# Minibinder substitutions against a HicA family toxin

The target is a type II toxin-antitoxin system HicA family toxin from Chitinophaga.

Target sequence: MKQTTDYGEDVSLEMLRAFLIRKGYRFRLVSGGHEQWTAREGMRPVVLSRLTDPVPPFIIMQALRAIGVPREDLEDYLSGY

Starting minibinder: MVVKVWENPKDIYYQVPLPYRNKKGEEKTVNANLAIHRLKDGYIVSIFDEDGNIWLPGQKIPKKSIEEIVDELVEILEEKLAQQ

A model of the two together, with the target as the first chain:
């Protein structure tokens, strides 16, 4: 079991996808190695690269800003994962 | 104004700050990510931004210098912005 609280380099695509699902996002499409995730109308889409795993920290931050939640929400989710 | 923001042996990311109208028609600056994924005999390149827009879905290209790739991606992004 991973015990660090540093999630930047260790957040896998699978973990981030699961988090998106928890936040009400659903997979919308795949295009050329990318996946677009959408939620209710008015929510910003999130794009992930299927080719980059683990997810770069700056992409994680972009996703969190798009979702509108603080980093702590992801950290809490991952700690109970 | 192209800045490398991430790299490891498999992937290189650059960012470009661009003027961009949002869904409300307001002009704003967003960062576009220029993603370069290494293959054995080339690369897969793509462009997507912080608001979840995909400007260039992944595209395979032959091997060439990273500098050339970045220049080409910027050019593609500028062309797509002009079409908006």
């Amino acid at each position: 079991m991973k015990q660090t609280t540093d999630y930047g380099e260790d957040v896998s695509l699978e973990m981030l996808r699961a988090f998106l699902i928890r936040k009400g996002y659903r997979f919308r499409l795949v295009s050329g190695g990318h996946e677009q995730w959408t939620a209710r109308e008015g929510m910003r889409p999130v794009v992930l690269s299927r080719l980059t795993d683990p997810v770069p920290p700056f992409i994680i931050m972009q996703a969190l800003r798009a979702i509108g939640v603080p980093r702590e929400d992801l950290e809490d989710y991952l700690s109970g994962y | 104004m192209v800045v490398k923001v991430w790299e490891n042996p498999k992937d290189i990311y650059y960012q470009v700050p661009l003027p961009y109208r949002n869904k409300k028609g307001e002009e704003k600056t967003v960062n576009a990510n220029l993603a370069i994924h290494r293959l054995k005999d080339g690369y897969i390149v793509s462009i997507f931004d912080e608001d979840g827009n995909i400007w260039l879905p992944g595209q395979k290209i032959p091997k060439k210098s990273i500098e050339e790739i970045v220049d080409e991606l910027v050019e593609i992004l500028e062309e797509k912005l002009a079409q908006q």

Every structure and binding call here comes from prediction rather than measurement.

## The binder's sheet and neighboring loops

The first candidate combines N33T and F48M, and its predicted interface is less stable than the starting design's. Binder N33 hydrogen-bonds to target Q62, whereas threonine packs on target F58 instead. Methionine keeps F48's contacts with target V47 and I59 but misses H34. Either loss could matter, and the starting design remains the incumbent.

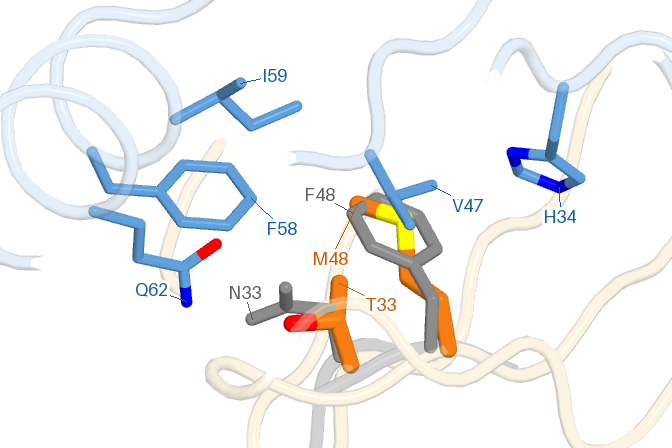
N33T and F48M beside target H34, V47, F58, I59 and Q62, with old side chains gray, new ones orange and target residues blue. The close-ups each come from a single predicted structure, whose polar contacts are dashed; some don't hold up in repeat predictions, and the text doesn't count them.

Once Y13L and H37Y are introduced, the modeled interaction weakens sharply. Binder Y13 packs on target T52 and F58 and hydrogen-bonds to T52. Leucine, having no hydroxyl, just packs on F58 and Q62. The new Y37 leaves target L51 for T52 and P56, and the pose shifts, costing binder D11 its hydrogen bond to T52.

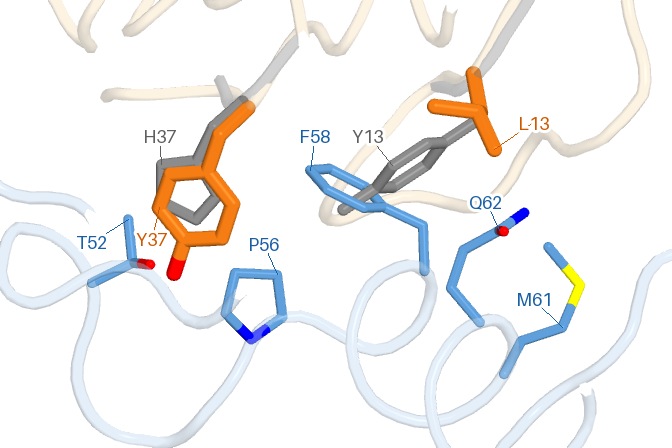
Y13L and H37Y near target T52, P56, F58, M61 and Q62, with the old binder laid onto the new pose.

When P57I is modeled in a binder loop, the complex is destabilized. Proline only grazes target S31, while isoleucine packs on S31 and H34, although binder I44 loses target L51. Proline's backbone rigidity may be worth more than the added packing.

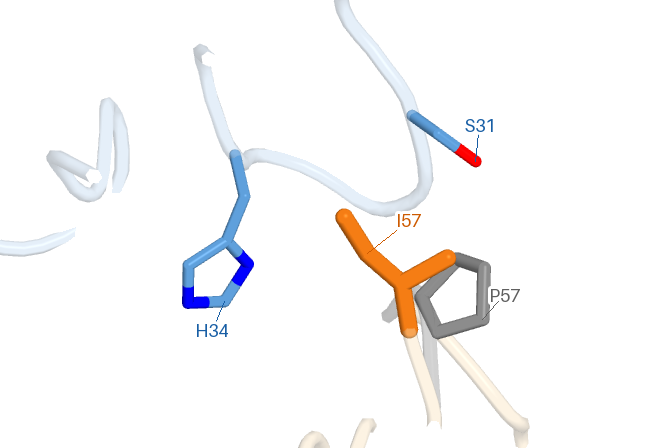
P57I beside target S31 and H34.

## Around the target's G32–H34 stretch

Next is S46Q, and the predicted call is enhanced binding. Serine hydrogen-bonds only to target H34. Glutamine packs on H34 and hydrogen-bonds to target S49 and the backbone of G32 and G33. Its longer reach probably lets the amide pair with loop atoms that serine cannot get to. This candidate becomes the incumbent.

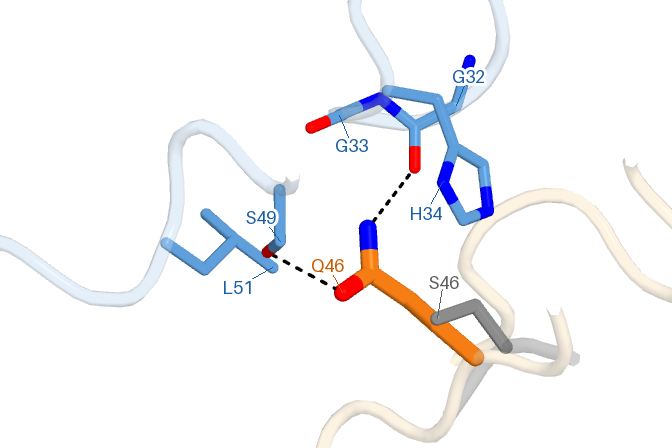
S46Q among target G32, G33, H34, S49 and L51.

With Y13D and E50D, the interface is predicted to be far less stable, and no reliable pose emerges. In the incumbent, Y13 hydrogen-bonds to target T52 and packs on T52, P56, F58 and I59, a largely nonpolar patch that should suit aspartate poorly. Binder E50 packs on target Q62, hydrogen-bonds through its backbone to R44 and forms a salt bridge with R65, which a shorter acid might not reach.

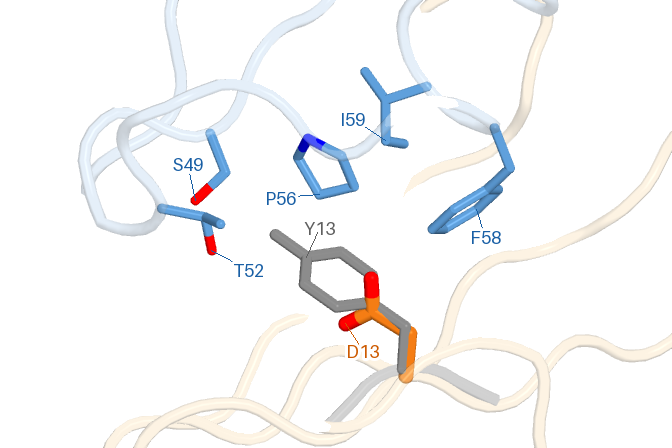
Y13D near target S49, T52, P56, F58 and I59, with the variant laid onto the earlier pose.

Once A35E and K40P go in, the computed interaction strengthens. Binder A35 has no steady target contact, but glutamate hydrogen-bonds to target H34 and S49, even as binder Q46 lets go of the G32 backbone. Position 40 makes no steady contact either way, though proline could stiffen its loop. The new bonds are the visible explanation, but neither substitution is tested alone, and both carry forward in the new incumbent.

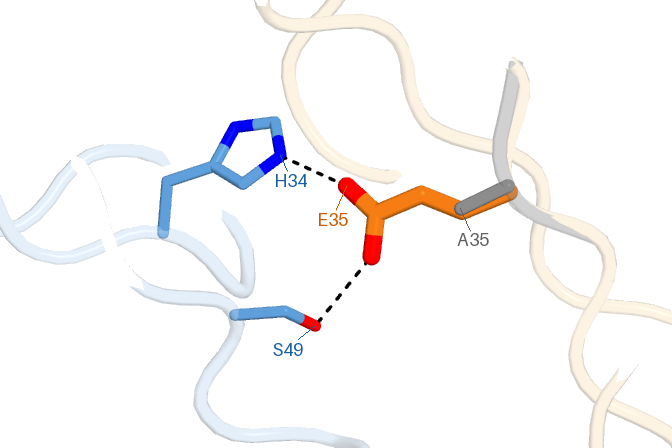
A35E beside target H34 and S49.

## The flanks of the interface

Modeling V5I with L56V destabilizes the complex. Binder position 5 packs on target F58 before and after, and position 56 only brushes target H34. Elsewhere, binder Q15 loses F58 and E35 loses its bond to H34, so the damage may be indirect.

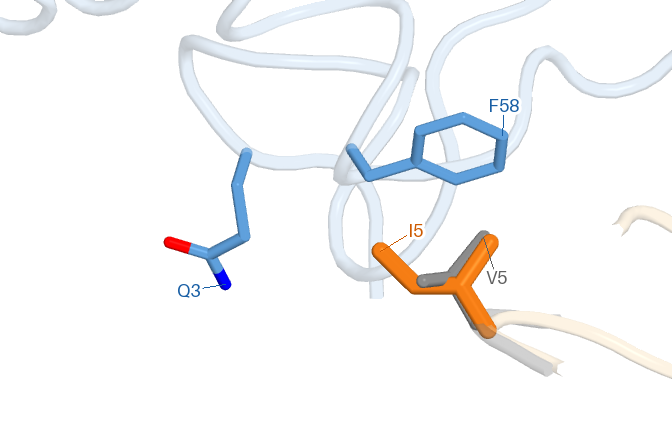
V5I with target Q3 and F58.

For D11Y with I47H, the predicted call is greatly reduced binding. The model cannot place this candidate with confidence. In the incumbent, D11 packs on target T52 and binder I47 hardly meets target H34. Tyrosine might crowd T52, or histidine might disturb the binder's sheet, but there is no trustworthy pose to check.

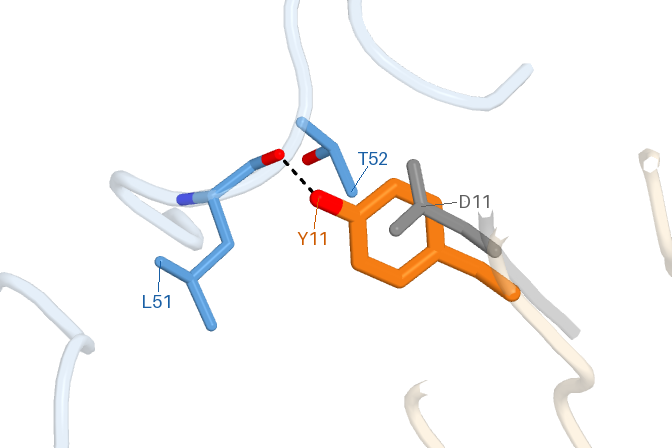
D11Y near target L51 and T52.

After K28E and F48A, the modeled interface is about as stable as before. Binder K28 sits near the like-charged target R44, and glutamate turns that repulsion into a salt bridge. Alanine retains F48's contacts with target H34 and V47 but loses I59. A gain may be offsetting a loss, or both may matter little, and the incumbent stays.

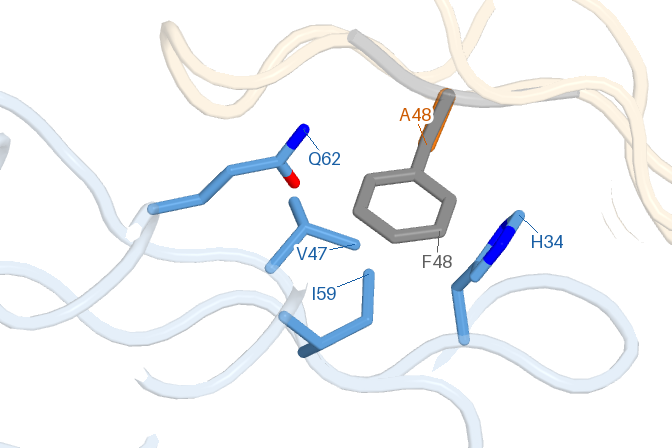
F48A with target H34, V47, I59 and Q62.

Introducing Y13Q and Q15L weakens the predicted interaction severely, leaving no dependable pose. In the incumbent, both binder positions pack on target F58, and Y13 also packs on and hydrogen-bonds to T52. Leucine, aspartate and glutamine at 13 all appear in much weaker candidates, which suggests the ring and hydroxyl matter, although each comes with a second substitution.

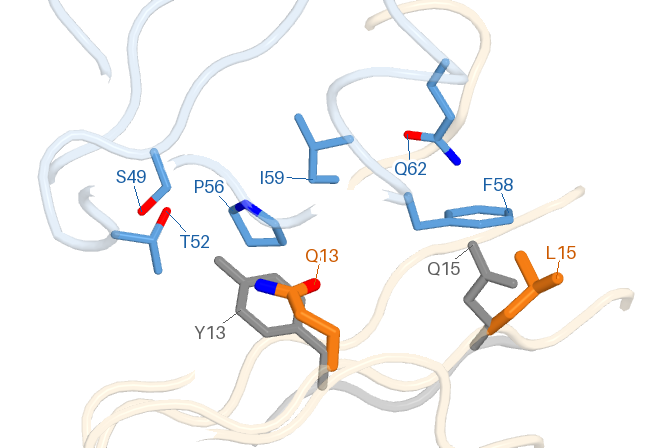
Y13Q and Q15L near target S49, T52, P56, F58, I59 and Q62.

## Strand 4 and the loop after it

When the reversion Q46S is modeled, the complex is strongly destabilized. Glutamine hydrogen-bonds to the backbone of target G33 and packs on G33, H34 and L51, while serine offers only a hydrogen bond to H34. Binder I54 also loses H34. This lone substitution supports the idea that position 46 needs reach.

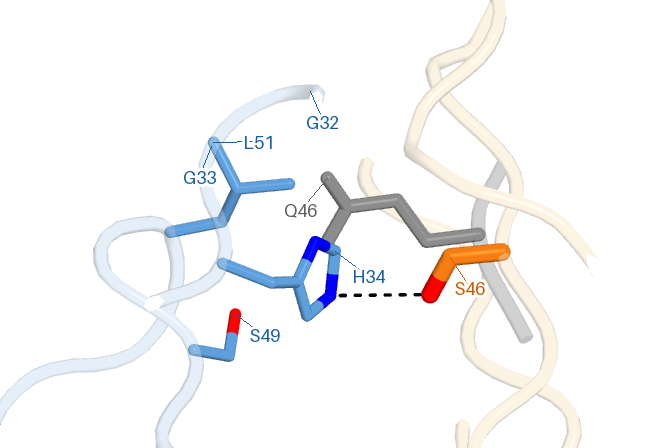
Q46S among target G32, G33, H34, S49 and L51.

F48Y with D51Y is predicted to reduce binding greatly. Y48 keeps target H34 and V47 but loses I59, and Y51 replaces the salt bridge to target R44 with packing. Binder Q46 also loses the G33 backbone, and I54 loses target V47. The added hydroxyl at 48 may unsettle its neighbors, since the F48A candidate gives up I59 without a net penalty.

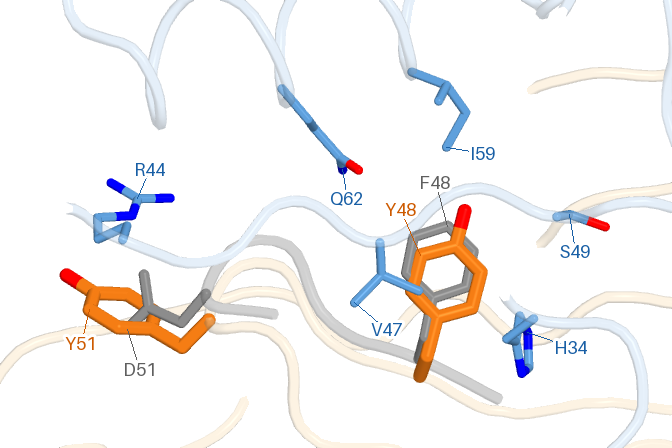
F48Y and D51Y with target H34, R44, V47, S49, I59 and Q62.

The predicted interface after H37Y and Q46S is less stable. Tyrosine packs on target L51 just as histidine does, while serine again trades glutamine's packing and G33 bond for a bond to target H34. The drop is milder than with Q46S alone, for reasons the contacts leave unclear.

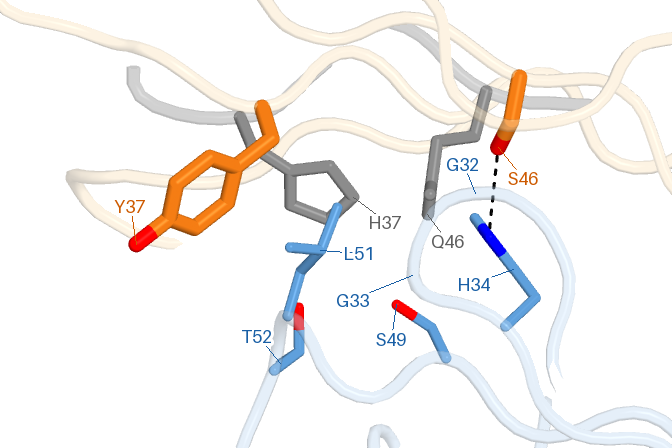
H37Y and Q46S with target G32, G33, H34, S49, L51 and T52.

Once V5I and D51W are introduced, the modeled interaction persists essentially unaltered. Isoleucine still packs on target F58, and tryptophan packs on target R44 in place of the salt bridge. Aromatic rings often lie well against arginine, which may compensate. The result also casts suspicion on L56V in the earlier V5I pair. The incumbent is kept.

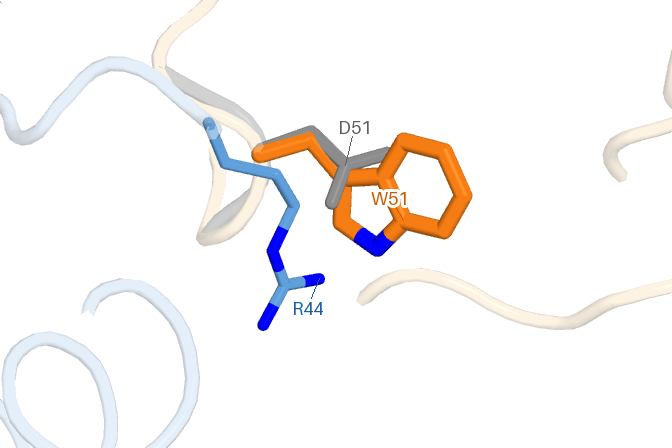
D51W beside target R44.

## Facing target F58, Q62 and R44

Modeling Q15H with E50A destabilizes the complex badly. The binder adopts a different pose: position 15 leaves target F58 for F27 and the R28 backbone, and position 50 leaves target R44, Q62 and R65 for R26, R28 and T38. Both candidates that alter E50 lose the original pose, so its R65 salt bridge may help locate the binder, though neither isolates it.

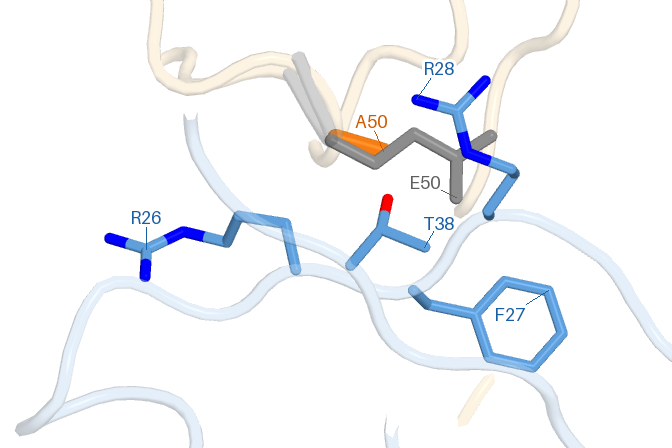
E50A near target R26, F27, R28 and T38, with the old binder laid onto the new pose.

For N33I with Q46N, the predicted call is much weaker binding. Like threonine earlier, I33 exchanges the hydrogen bond to target Q62 for packing on F58. N46 packs on target H34 but loses G33 and L51. Asparagine is a methylene shorter than glutamine, so an amide alone seems insufficient, though N33I may share the cost.

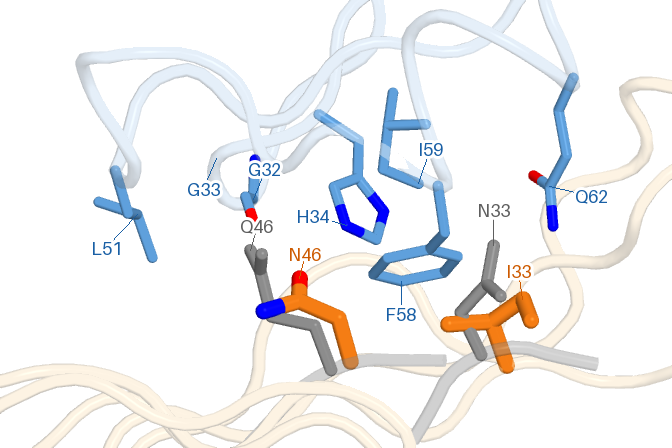
N33I and Q46N with target G32, G33, H34, L51, F58, I59 and Q62.

With D51Y alone, the computed interface is about as stable as before, and the incumbent stands. Tyrosine packs on target R44 where aspartate forms a salt bridge, so that charge pair looks replaceable. This points to F48Y, alone or in combination, as the trouble in the earlier F48Y and D51Y candidate.

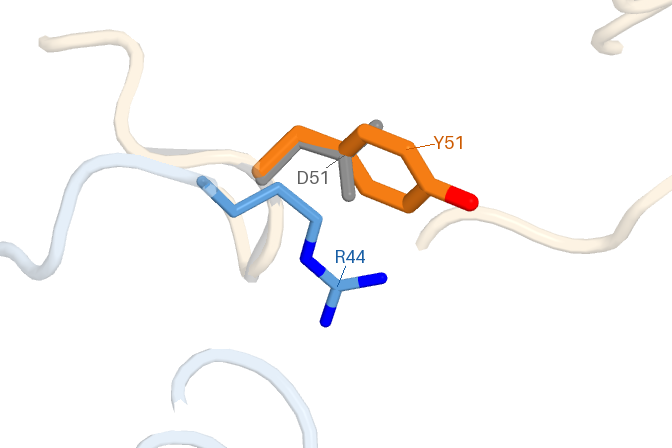
D51Y beside target R44.

Once W6H and T29I are introduced, the predicted interaction strengthens. Histidine keeps tryptophan's packing on target P56 and F58 but gives up P57, and binder position 29 has no steady target contact before or after. Binder Y13 gains target I59 and a hydrogen bond to S49, while N33 picks up F58 and Q15 loses it. The smaller ring may let its neighbors settle, or isoleucine may favor the strand it sits in. Both substitutions carry forward.

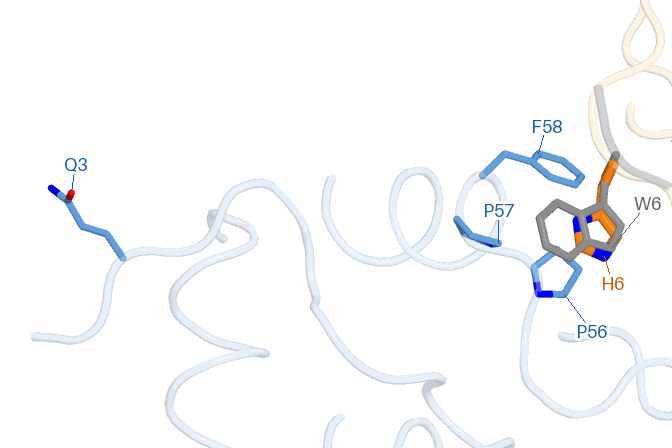
W6H with target Q3, P56, P57 and F58.

## The interface as a whole

The best design carries W6H, T29I, A35E, K40P and S46Q. It has a confidently modeled interface and is predicted to bind far better than the start.

Final sequence: MVVKVHENPKDIYYQVPLPYRNKKGEEKIVNANLEIHRLPDGYIVQIFDEDGNIWLPGQKIPKKSIEEIVDELVEILEEKLAQQ

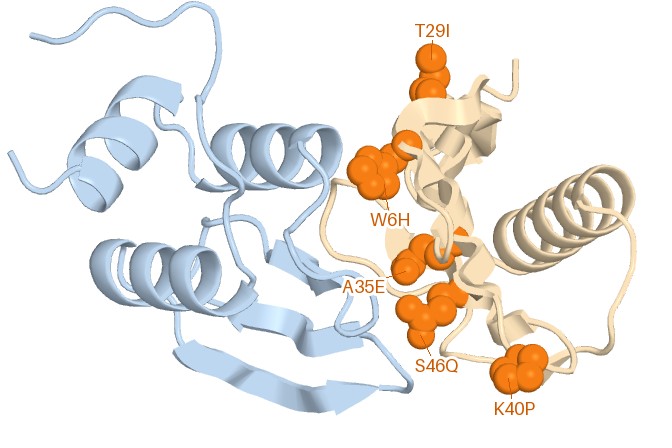
The final complex, with the target pale blue, the binder pale orange and side chains that differ from the start as orange spheres.

The predictions most clearly favor glutamine at binder position 46, long enough to pack on target H34 and L51 while bonding to the G33 backbone. Paired substitutions give less direct support for E35 bonding to target H34 and S49, and for Y13 covering T52, P56, F58 and I59 while bonding to S49 and T52. They also favor keeping N33 against target Q62 and E50 against R65.

Binder position 6 works with a small ring against target P56 and F58, and 51 accepts an acid or an aromatic against R44. Phenylalanine remains a reasonable choice at 48, over target H34, V47 and I59, although alanine is tolerated alongside K28E.

The models argue against shortening Q46 or replacing binder P57 with isoleucine and, more tentatively, against removing Y13, trimming E50 or putting tyrosine at 48. Extra packing alone is no guarantee of better predicted binding.